Nanobody mutations against an archaeal DUF1902 protein

The site poses a mixed chemical problem: a binder has to cover hydrophobic side chains on a helix and the neighbouring strands while also accommodating the charged and polar groups around them. The target is a DUF1902 domain-containing protein from Euryarchaeota, and the binder is a nanobody (VHH). All structures and changes in binding described here are computed, not measured.

Target sequence: MEVNVMLVRFNIFYYDEGWTARATDHGIITQGETIGELLDNIIEATELNFEDQIGQGEQITVTVTTEPVPDFILELDQADAEPLTQQFECQFKVDRNVKATSC

Starting nanobody: EVQLQASGGGLVQAGGSLRLSCAASRSSSDIFAWGWYRQAPGKQRELVASIIGSRYPKYPDSVKGRFAISRDNAENTVYLQMNSLKPEDTAVYYCNTALVTGEQFWGQGTQVTVSS

In silico complex, binder last:
């Protein structure tokens, strides 16, 4: 079976009491207080950003990987680097039937 | 490619208020973070306020409770409301923005002078 597959890469970091996710190739940003909330928001942002493709039956493969707090964030706040508090890696698909992740 | 225009500086008596504005030349959809900084003669540039995504604003202790950063995404503009101004707040104030990619842009600054 041929399926159009598109890959969206989110890098996530914990900073200032919350999680931030960015998919720089697509200009997508979302946030959450917990990993669970963040994942829900990533799915929602992906559905909105690729609504047409999903409606045509395409599957969007999403990867979520922890990154250190980006240097530009630390520069903005004139802050010292914070230790990476969690390692997290997950991959799941978003399509017309997406309900749960295997994270 | 993003140009920032800061305005609203001036001369004010101690205890007074000012509101600074910083407008970006393009859509806020790519803008990830905003910051306000100040630099007084002979001093290092210091953070005054920052806003990253939809998180709570951050402030150094020297201005906390007196200054408030806010943004208007529809106008691609960030504001700094400065209340209870003191002579030590005298400085050139700069705005900065960062795109989701990490690329940063700076405004040219606006002078704030607080007389005693």
């Amino acid at each position: 079976m041929e399926v159009n597959v598109m890959l969206v890469r989110f890098n996530i970091f914990y900073y200032d009491e919350g999680w931030t996710a960015r998919a720089t190739d697509h200009g997508i940003i979302t946030q959450g207080e917990t990993i669970g909330e963040l994942l829900d928001n990533i799915i929602e942002a992906t559905e909105l950003n690729f609504e047409d493709q999903i409606g045509q039956g395409e599957q969007i493969t999403v990867t979520v990987t922890t990154e250190p707090v980006p240097d530009f964030i630390l520069e903005l706040d004139q802050a010292d680097a914070e230790p990476l508090t969690q390692q997290f890696e997950c991959q799941f698909k978003v399509d017309r039937n997406v309900k749960a992740t295997s994270c | 490619e993003v140009q920032l225009q800061a305005s609203g500086g001036g001369l004010v008596q101690a205890g007074g208020s000012l509101r600074l504005s910083c407008a970006a030349s393009r859509s806020s959809s790519d803008i990830f973070a905003w910051g306000w900084y100040r630099q007084a003669p002979g001093k290092q540039r210091e953070l005054v306020a920052s806003i990253i995504g939809s998180r709570y604003p951050k402030y150094p202790d020297s201005v906390k409770g007196r200054f408030a950063i806010s943004r208007d995404n529809a106008e691609n503009t960030v504001y700094l409301q400065m209340n209870s101004l003191k002579p030590e707040d005298t400085a050139v104030y700069y705005c900065n923005t960062a795109l989701v990619t990490g690329e940063q842009f700076w405004g040219q600054g606006t002078q704030v002078t607080v007389s005693s």

Numbering is sequential along each chain and follows no antibody scheme. Mutations are always in the binder, and each mutant is built on the current lead, initially the starting nanobody.

The first mutant is A98I, in CDR3, where the alanine rests against target F72. On this prediction, A98I would make binding weaker, and it is set aside. The mutant cannot be placed on the target with confidence, so there are no new contacts to read. A branched side chain may be too large for the space beside the target helix.

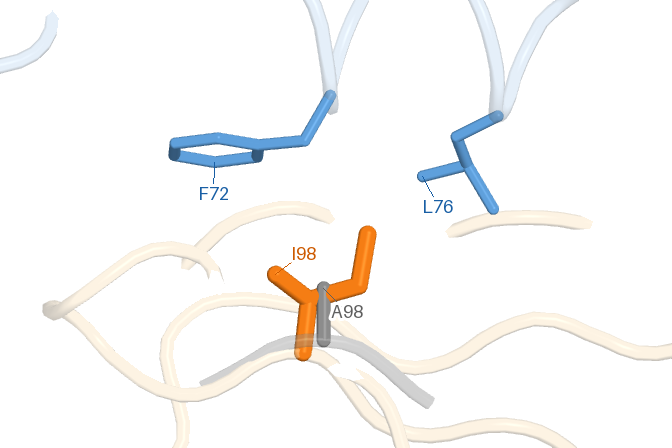
A98I beside target F72 and L76, with the old side chain in gray, the new one in orange and target residues in blue. The close-ups each come from a single predicted structure, whose polar contacts are dashed; some don't hold up in repeat predictions, and the text doesn't count them.

Next is F32L+Y56I. F32 in CDR1 lies against target F13, T20, I29, F72 and I73, while Y56 in CDR2 only grazes target D16. Swapping in F32L+Y56I is predicted to give a stronger binder, and this becomes the current lead. L32 keeps target I29, F72 and I73 but gives up F13 and T20, and I56 stays marginal. Leucine may fit the hydrophobic patch more comfortably than the ring, though neither mutation can be credited separately.

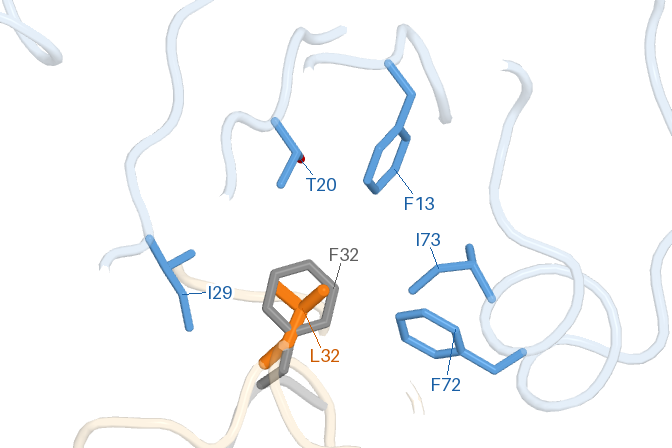
F32L with target F13, T20, I29, F72 and I73.

In D30F+G102E, the CDR1 aspartate starts against target G27, and the CDR3 glycine brushes target R22 and F72. The pair is a large predicted loss for binding and is not kept. F30 still meets target G27, while E102 contacts target R22 and F72 and forms a salt bridge with the arginine. These contacts look favorable and do not explain the loss.

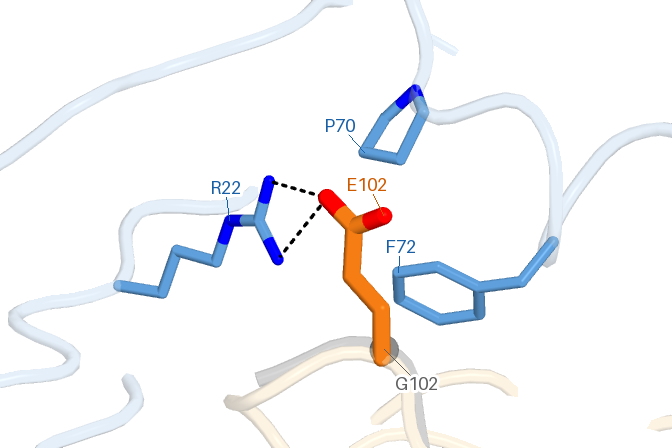
G102E with target R22, P70 and F72.

V100L+G102E puts both mutations in CDR3. V100 makes a backbone hydrogen bond to target R22 and contacts target R22, T24 and I29, while G102 lies just within reach of target R22 and F72. This variant is one to drop, as it is modelled to bind far worse. No reliable bound arrangement emerges. Suspicion falls on G102E, which it shares with the previous mutant.

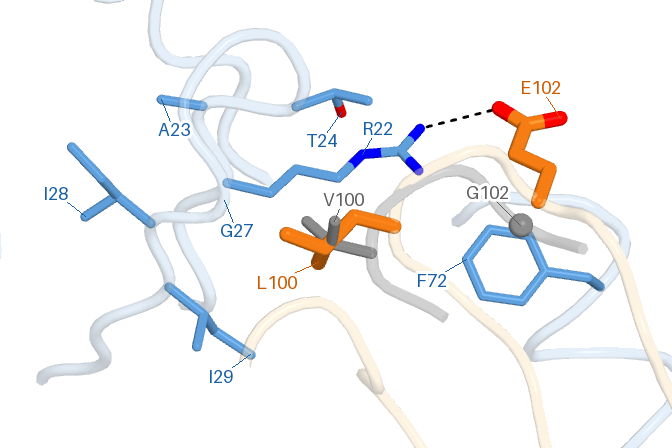
V100L+G102E among target residues including R22, T24, I29 and F72.

G102E now comes alone, adding a charged side chain where glycine skims target R22 and F72. For this binder, G102E greatly hinders predicted binding, so glycine stays. E102 forms the salt bridge to target R22, but binder L47 loses its backbone hydrogen bond to target Q78. Binder K58 also loses its hydrogen bond to target Y15 and its salt bridge to target D77. Making room for glutamate probably shifts the nanobody, trading distant interactions for a local one.

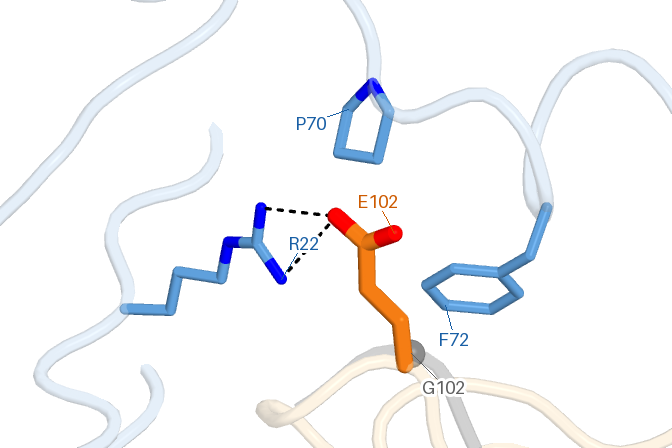
G102E beside target R22, P70 and F72.

D30F+S54D changes the aspartate next to target G27 and a CDR2 serine that hydrogen bonds to target Q31 through both backbone and side chain. On this prediction, D30F+S54D would make binding stronger, and both mutations join the current lead. F30 stays on target G27, D54 keeps only the backbone bond, and binder R55 gains a hydrogen bond to the backbone of target E17. An uncharged residue may suit position 30 better, or D54 may help orient R55; the pair does not separate these ideas.

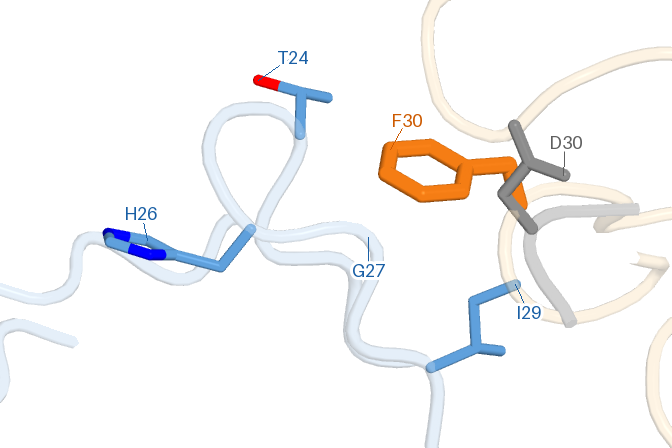
D30F with target T24, H26, G27 and I29.

G102E is tried on this updated lead, where the glycine still has only glancing contact with target R22 and F72. Swapping it in is expected to leave a much weaker binder, and it is discarded. E102 again pairs with target R22 and also reaches target P70. Binder K58 gains a salt bridge to target D16, but binder Y37 and L47 lose their hydrogen bonds to target L76 and Q78, respectively. Once more, the cost appears to fall on the framework's hold.

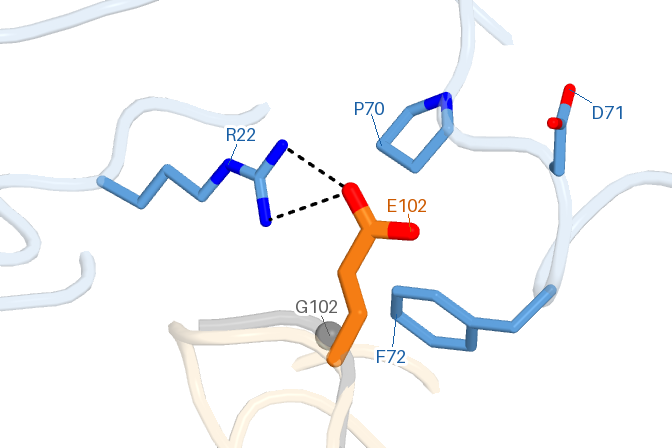
G102E with target R22, P70, D71 and F72.

S29G removes a CDR1 side chain that lightly touches target G27 and I29. The mutation is computed to be about binding-neutral, and the current lead stands. G29 makes no persistent contact, which suggests that the serine contributes little.

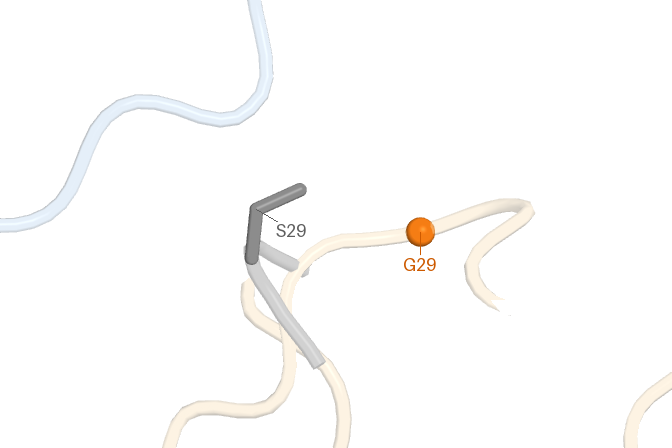
S29G, with the old binder laid onto the new pose and no target residue near enough to draw.

D54S+I56F restores serine at a position whose backbone bonds to target Q31 and enlarges a residue that grazes target D16. The variant shows no real gain or loss in predicted binding and is not adopted. S54 keeps the backbone bond, and F56 lies against target E17, G18 and Q31. Binder R55 exchanges its bond to target E17 for salt bridges with target E33 and E37, while binder K58 leaves target D16. These gains and losses may simply cancel.

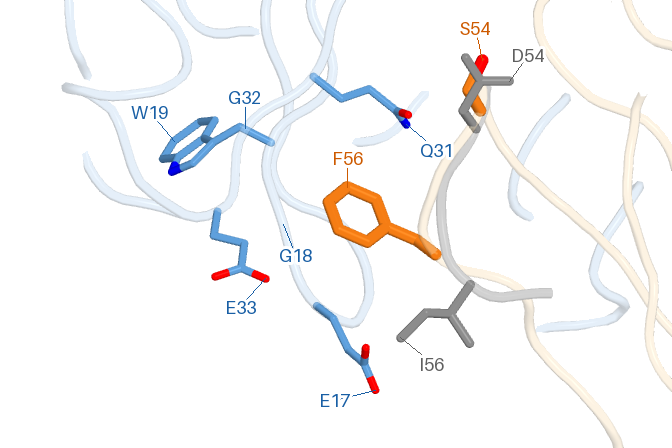
D54S+I56F among target residues including E17, G18, Q31 and E33.

A98I returns on the current lead, where the alanine still sits against target F72. For this binder, A98I hinders modelled binding, so alanine is retained. I98 touches target L76 as well as F72, but binder L47 comes away from target Q78 and binder Q104 loses its hydrogen bond to target E75. The extra bulk plausibly acts as a wedge against the helix.

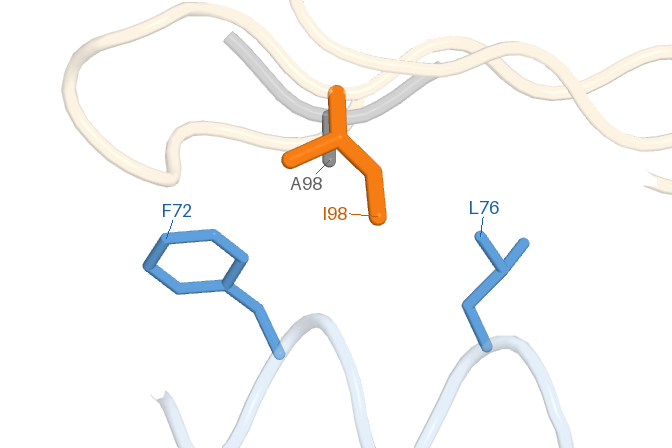
A98I with target F72 and L76.

In L32R+R55Y, the leucine starts against target I29, F72 and I73, and the CDR2 arginine contacts target Q31 and bonds to the backbone of target E17. On this prediction, the pair would make binding far weaker, and it is dropped. The model gives no dependable placement. Burying a charge in the hydrophobic patch is a likely cause, although R55Y may contribute.

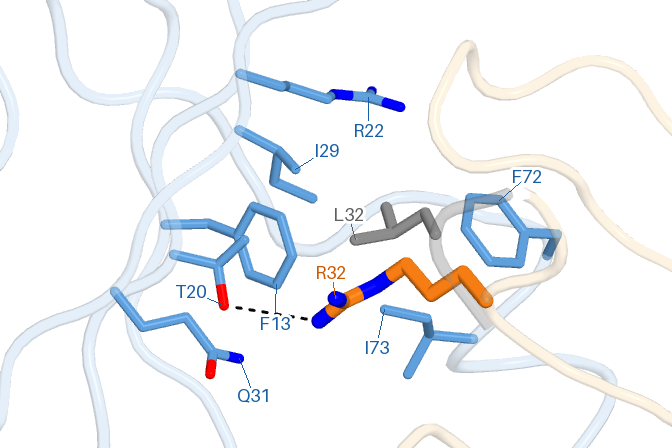
L32R among target residues including I29, F72 and I73.

P57T replaces a CDR2 proline that has no lasting contact with the target. Swapping in P57T is predicted to leave a stronger binder, and it enters the current lead. T57 just brushes target D16, and binder I56 now settles against that aspartate. Binder R55 loses its bond to target E17, and binder K58 loses its salt bridge to target D77. The contacts do not readily explain the gain; removing proline may let the loop relax.

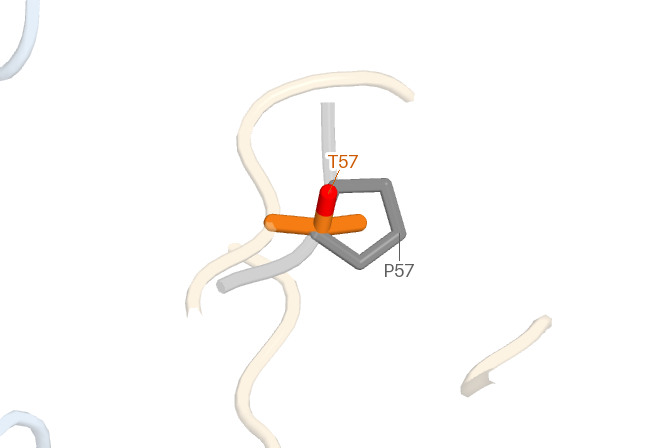
P57T, with no target residue near enough to draw.

F30Y adds a hydroxyl to the ring lying on target H26 and G27. The mutation is essentially binding-neutral in the model, so phenylalanine stays. Y30 touches the same residues, and its hydroxyl seems to find no useful partner.

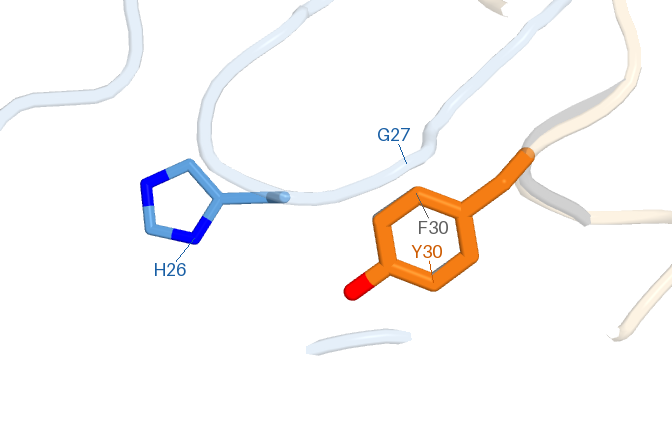
F30Y with target H26 and G27.

F30I+V100L replaces that same ring and lengthens the valine, which contacts target T24 and I29 and makes a backbone bond to target R22. This variant brings no clear predicted gain or loss and is not carried forward. I30 only skims target G27 and I29, while L100 keeps the backbone bond and adds packing against target R22 and G27. Binder Y37 loses its packing on target L76, and binder R45 its bond to target Q78. Wider contact in CDR3 may offset these losses.

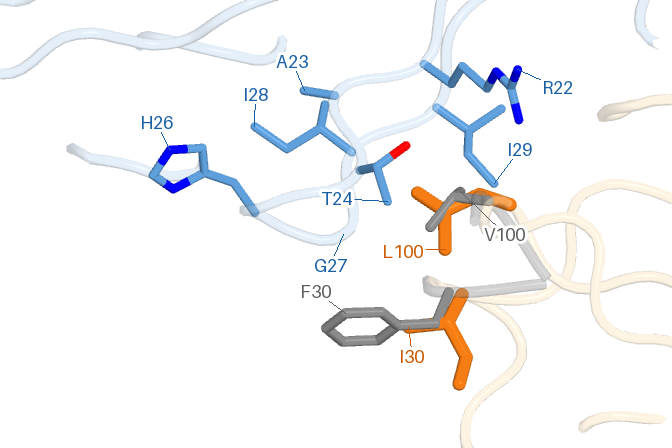
F30I+V100L among target residues including R22, T24, H26, G27 and I29.

R55K changes an arginine that rests on target Q31, bonds to it through the backbone and forms a salt bridge with target E37. For this binder, R55K is predicted to be about binding-neutral, and arginine remains. K55 preserves the contacts with target Q31 but lacks the salt bridge, so that ion pair is probably worth little.

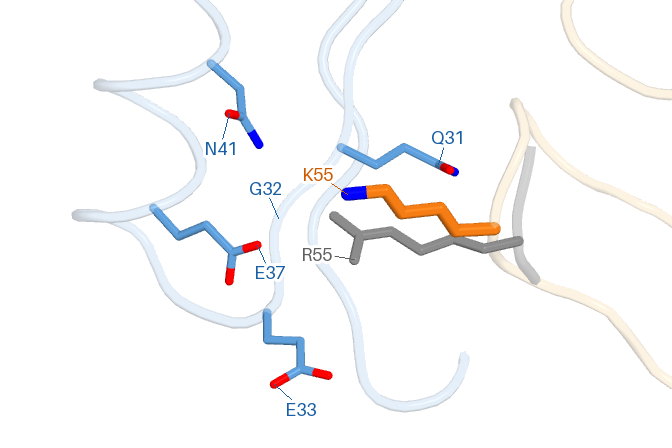
R55K with target Q31, G32, E33, E37 and N41.

S28E+I52W alters a CDR1 serine that grazes target I29 and a CDR2 isoleucine that sits against target Y15 and I73, with a backbone bond to target Q31. Swapping in the pair is expected to leave a far weaker binder, and it is rejected. E28 has no stable contact. W52 keeps the old contacts, reaches target L76 and hydrogen bonds to target D77, but binder L32, L47 and Q104 lose interactions with target I73, Q78 and E75, respectively. The large indole may push its neighbours off the target, though an effect of S28E cannot be excluded.

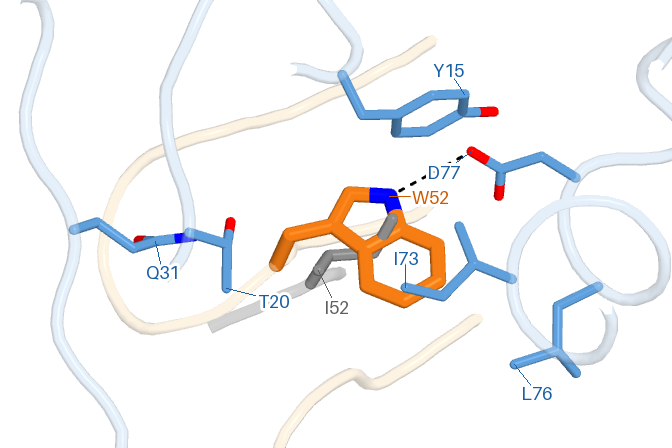
I52W with target Y15, T20, Q31, I73, L76 and D77.

F30Y+V100L revisits the ring on target H26 and G27 and the valine beside target R22, T24 and I29. The combination is computed to be roughly binding-neutral, leaving the current lead unchanged. Y30 keeps the ring's contacts, and L100 adds target G27 and a backbone hydrogen bond to target T24. Both positions appear to tolerate conservative changes without profiting from them.

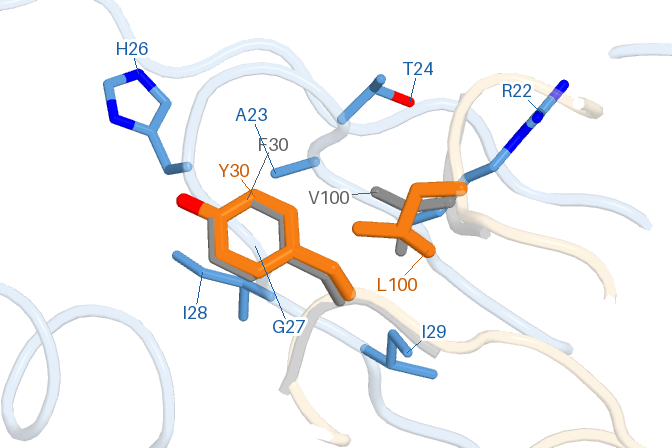
F30Y+V100L among target residues including R22, T24, H26, G27 and I29.

K58M removes the charge from a CDR2 lysine that lies against target D77. This variant is one to drop, with far worse predicted binding. It yields no trustworthy pose. Although K58 has no salt bridge in the current lead, its positive charge may still matter near the acidic target residues D16 and D77, and methionine cannot supply that.

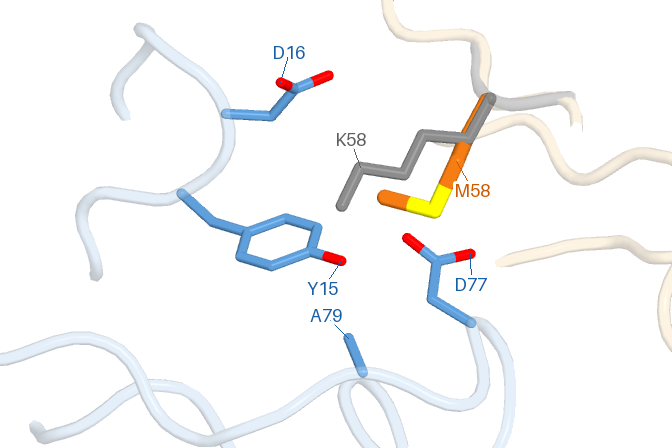
K58M laid onto the earlier design's pose, with target Y15, D16, D77 and A79.

The best design overall carries D30F+F32L+S54D+Y56I+P57T. It is predicted to bind far better than the starting nanobody, and its interface is modelled with confidence.

Final nanobody: EVQLQASGGGLVQAGGSLRLSCAASRSSSFILAWGWYRQAPGKQRELVASIIGDRITKYPDSVKGRFAISRDNAENTVYLQMNSLKPEDTAVYYCNTALVTGEQFWGQGTQVTVSS

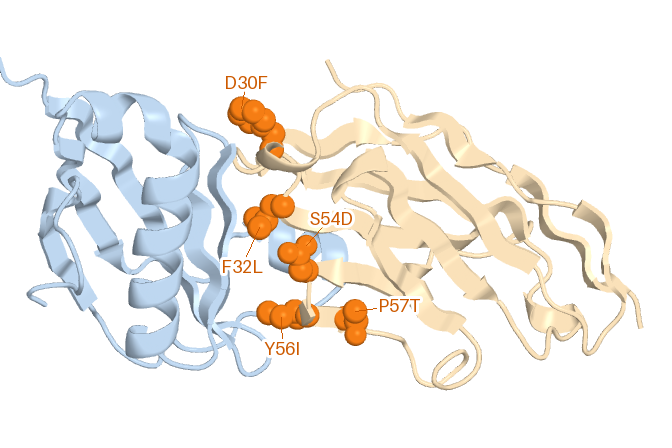
The whole final complex, with the target in pale blue, the binder in pale orange and side chains that differ from the start as orange spheres.

The predictions favor compact hydrophobic side chains at the centre of this site: binder L32 against target I29, F72 and I73, binder I52 against target Y15 and I73, and a small A98 against target F72. They also favor glycine at binder position 102 and a positive lysine at 58. Around this centre, binder Y37, R45, L47, S50 and Q104 hydrogen bond to the target stretch from E75 to Q78, while backbone bonds tie CDR2 to target Q31 and binder V100 to target R22.

The rim allows more choice. Predicted binding is better with threonine than proline at binder position 57, and similar with the uncharged bulky residues tried at 30, arginine or lysine at 55, and valine or leucine at 100. The predictions argue against glutamate at 102, isoleucine at 98 and methionine at 58, and, on the evidence of paired mutations only, against arginine at 32 and tryptophan at 52. They favor preserving the fit along the target helix over adding a salt bridge or a larger side chain that disturbs it.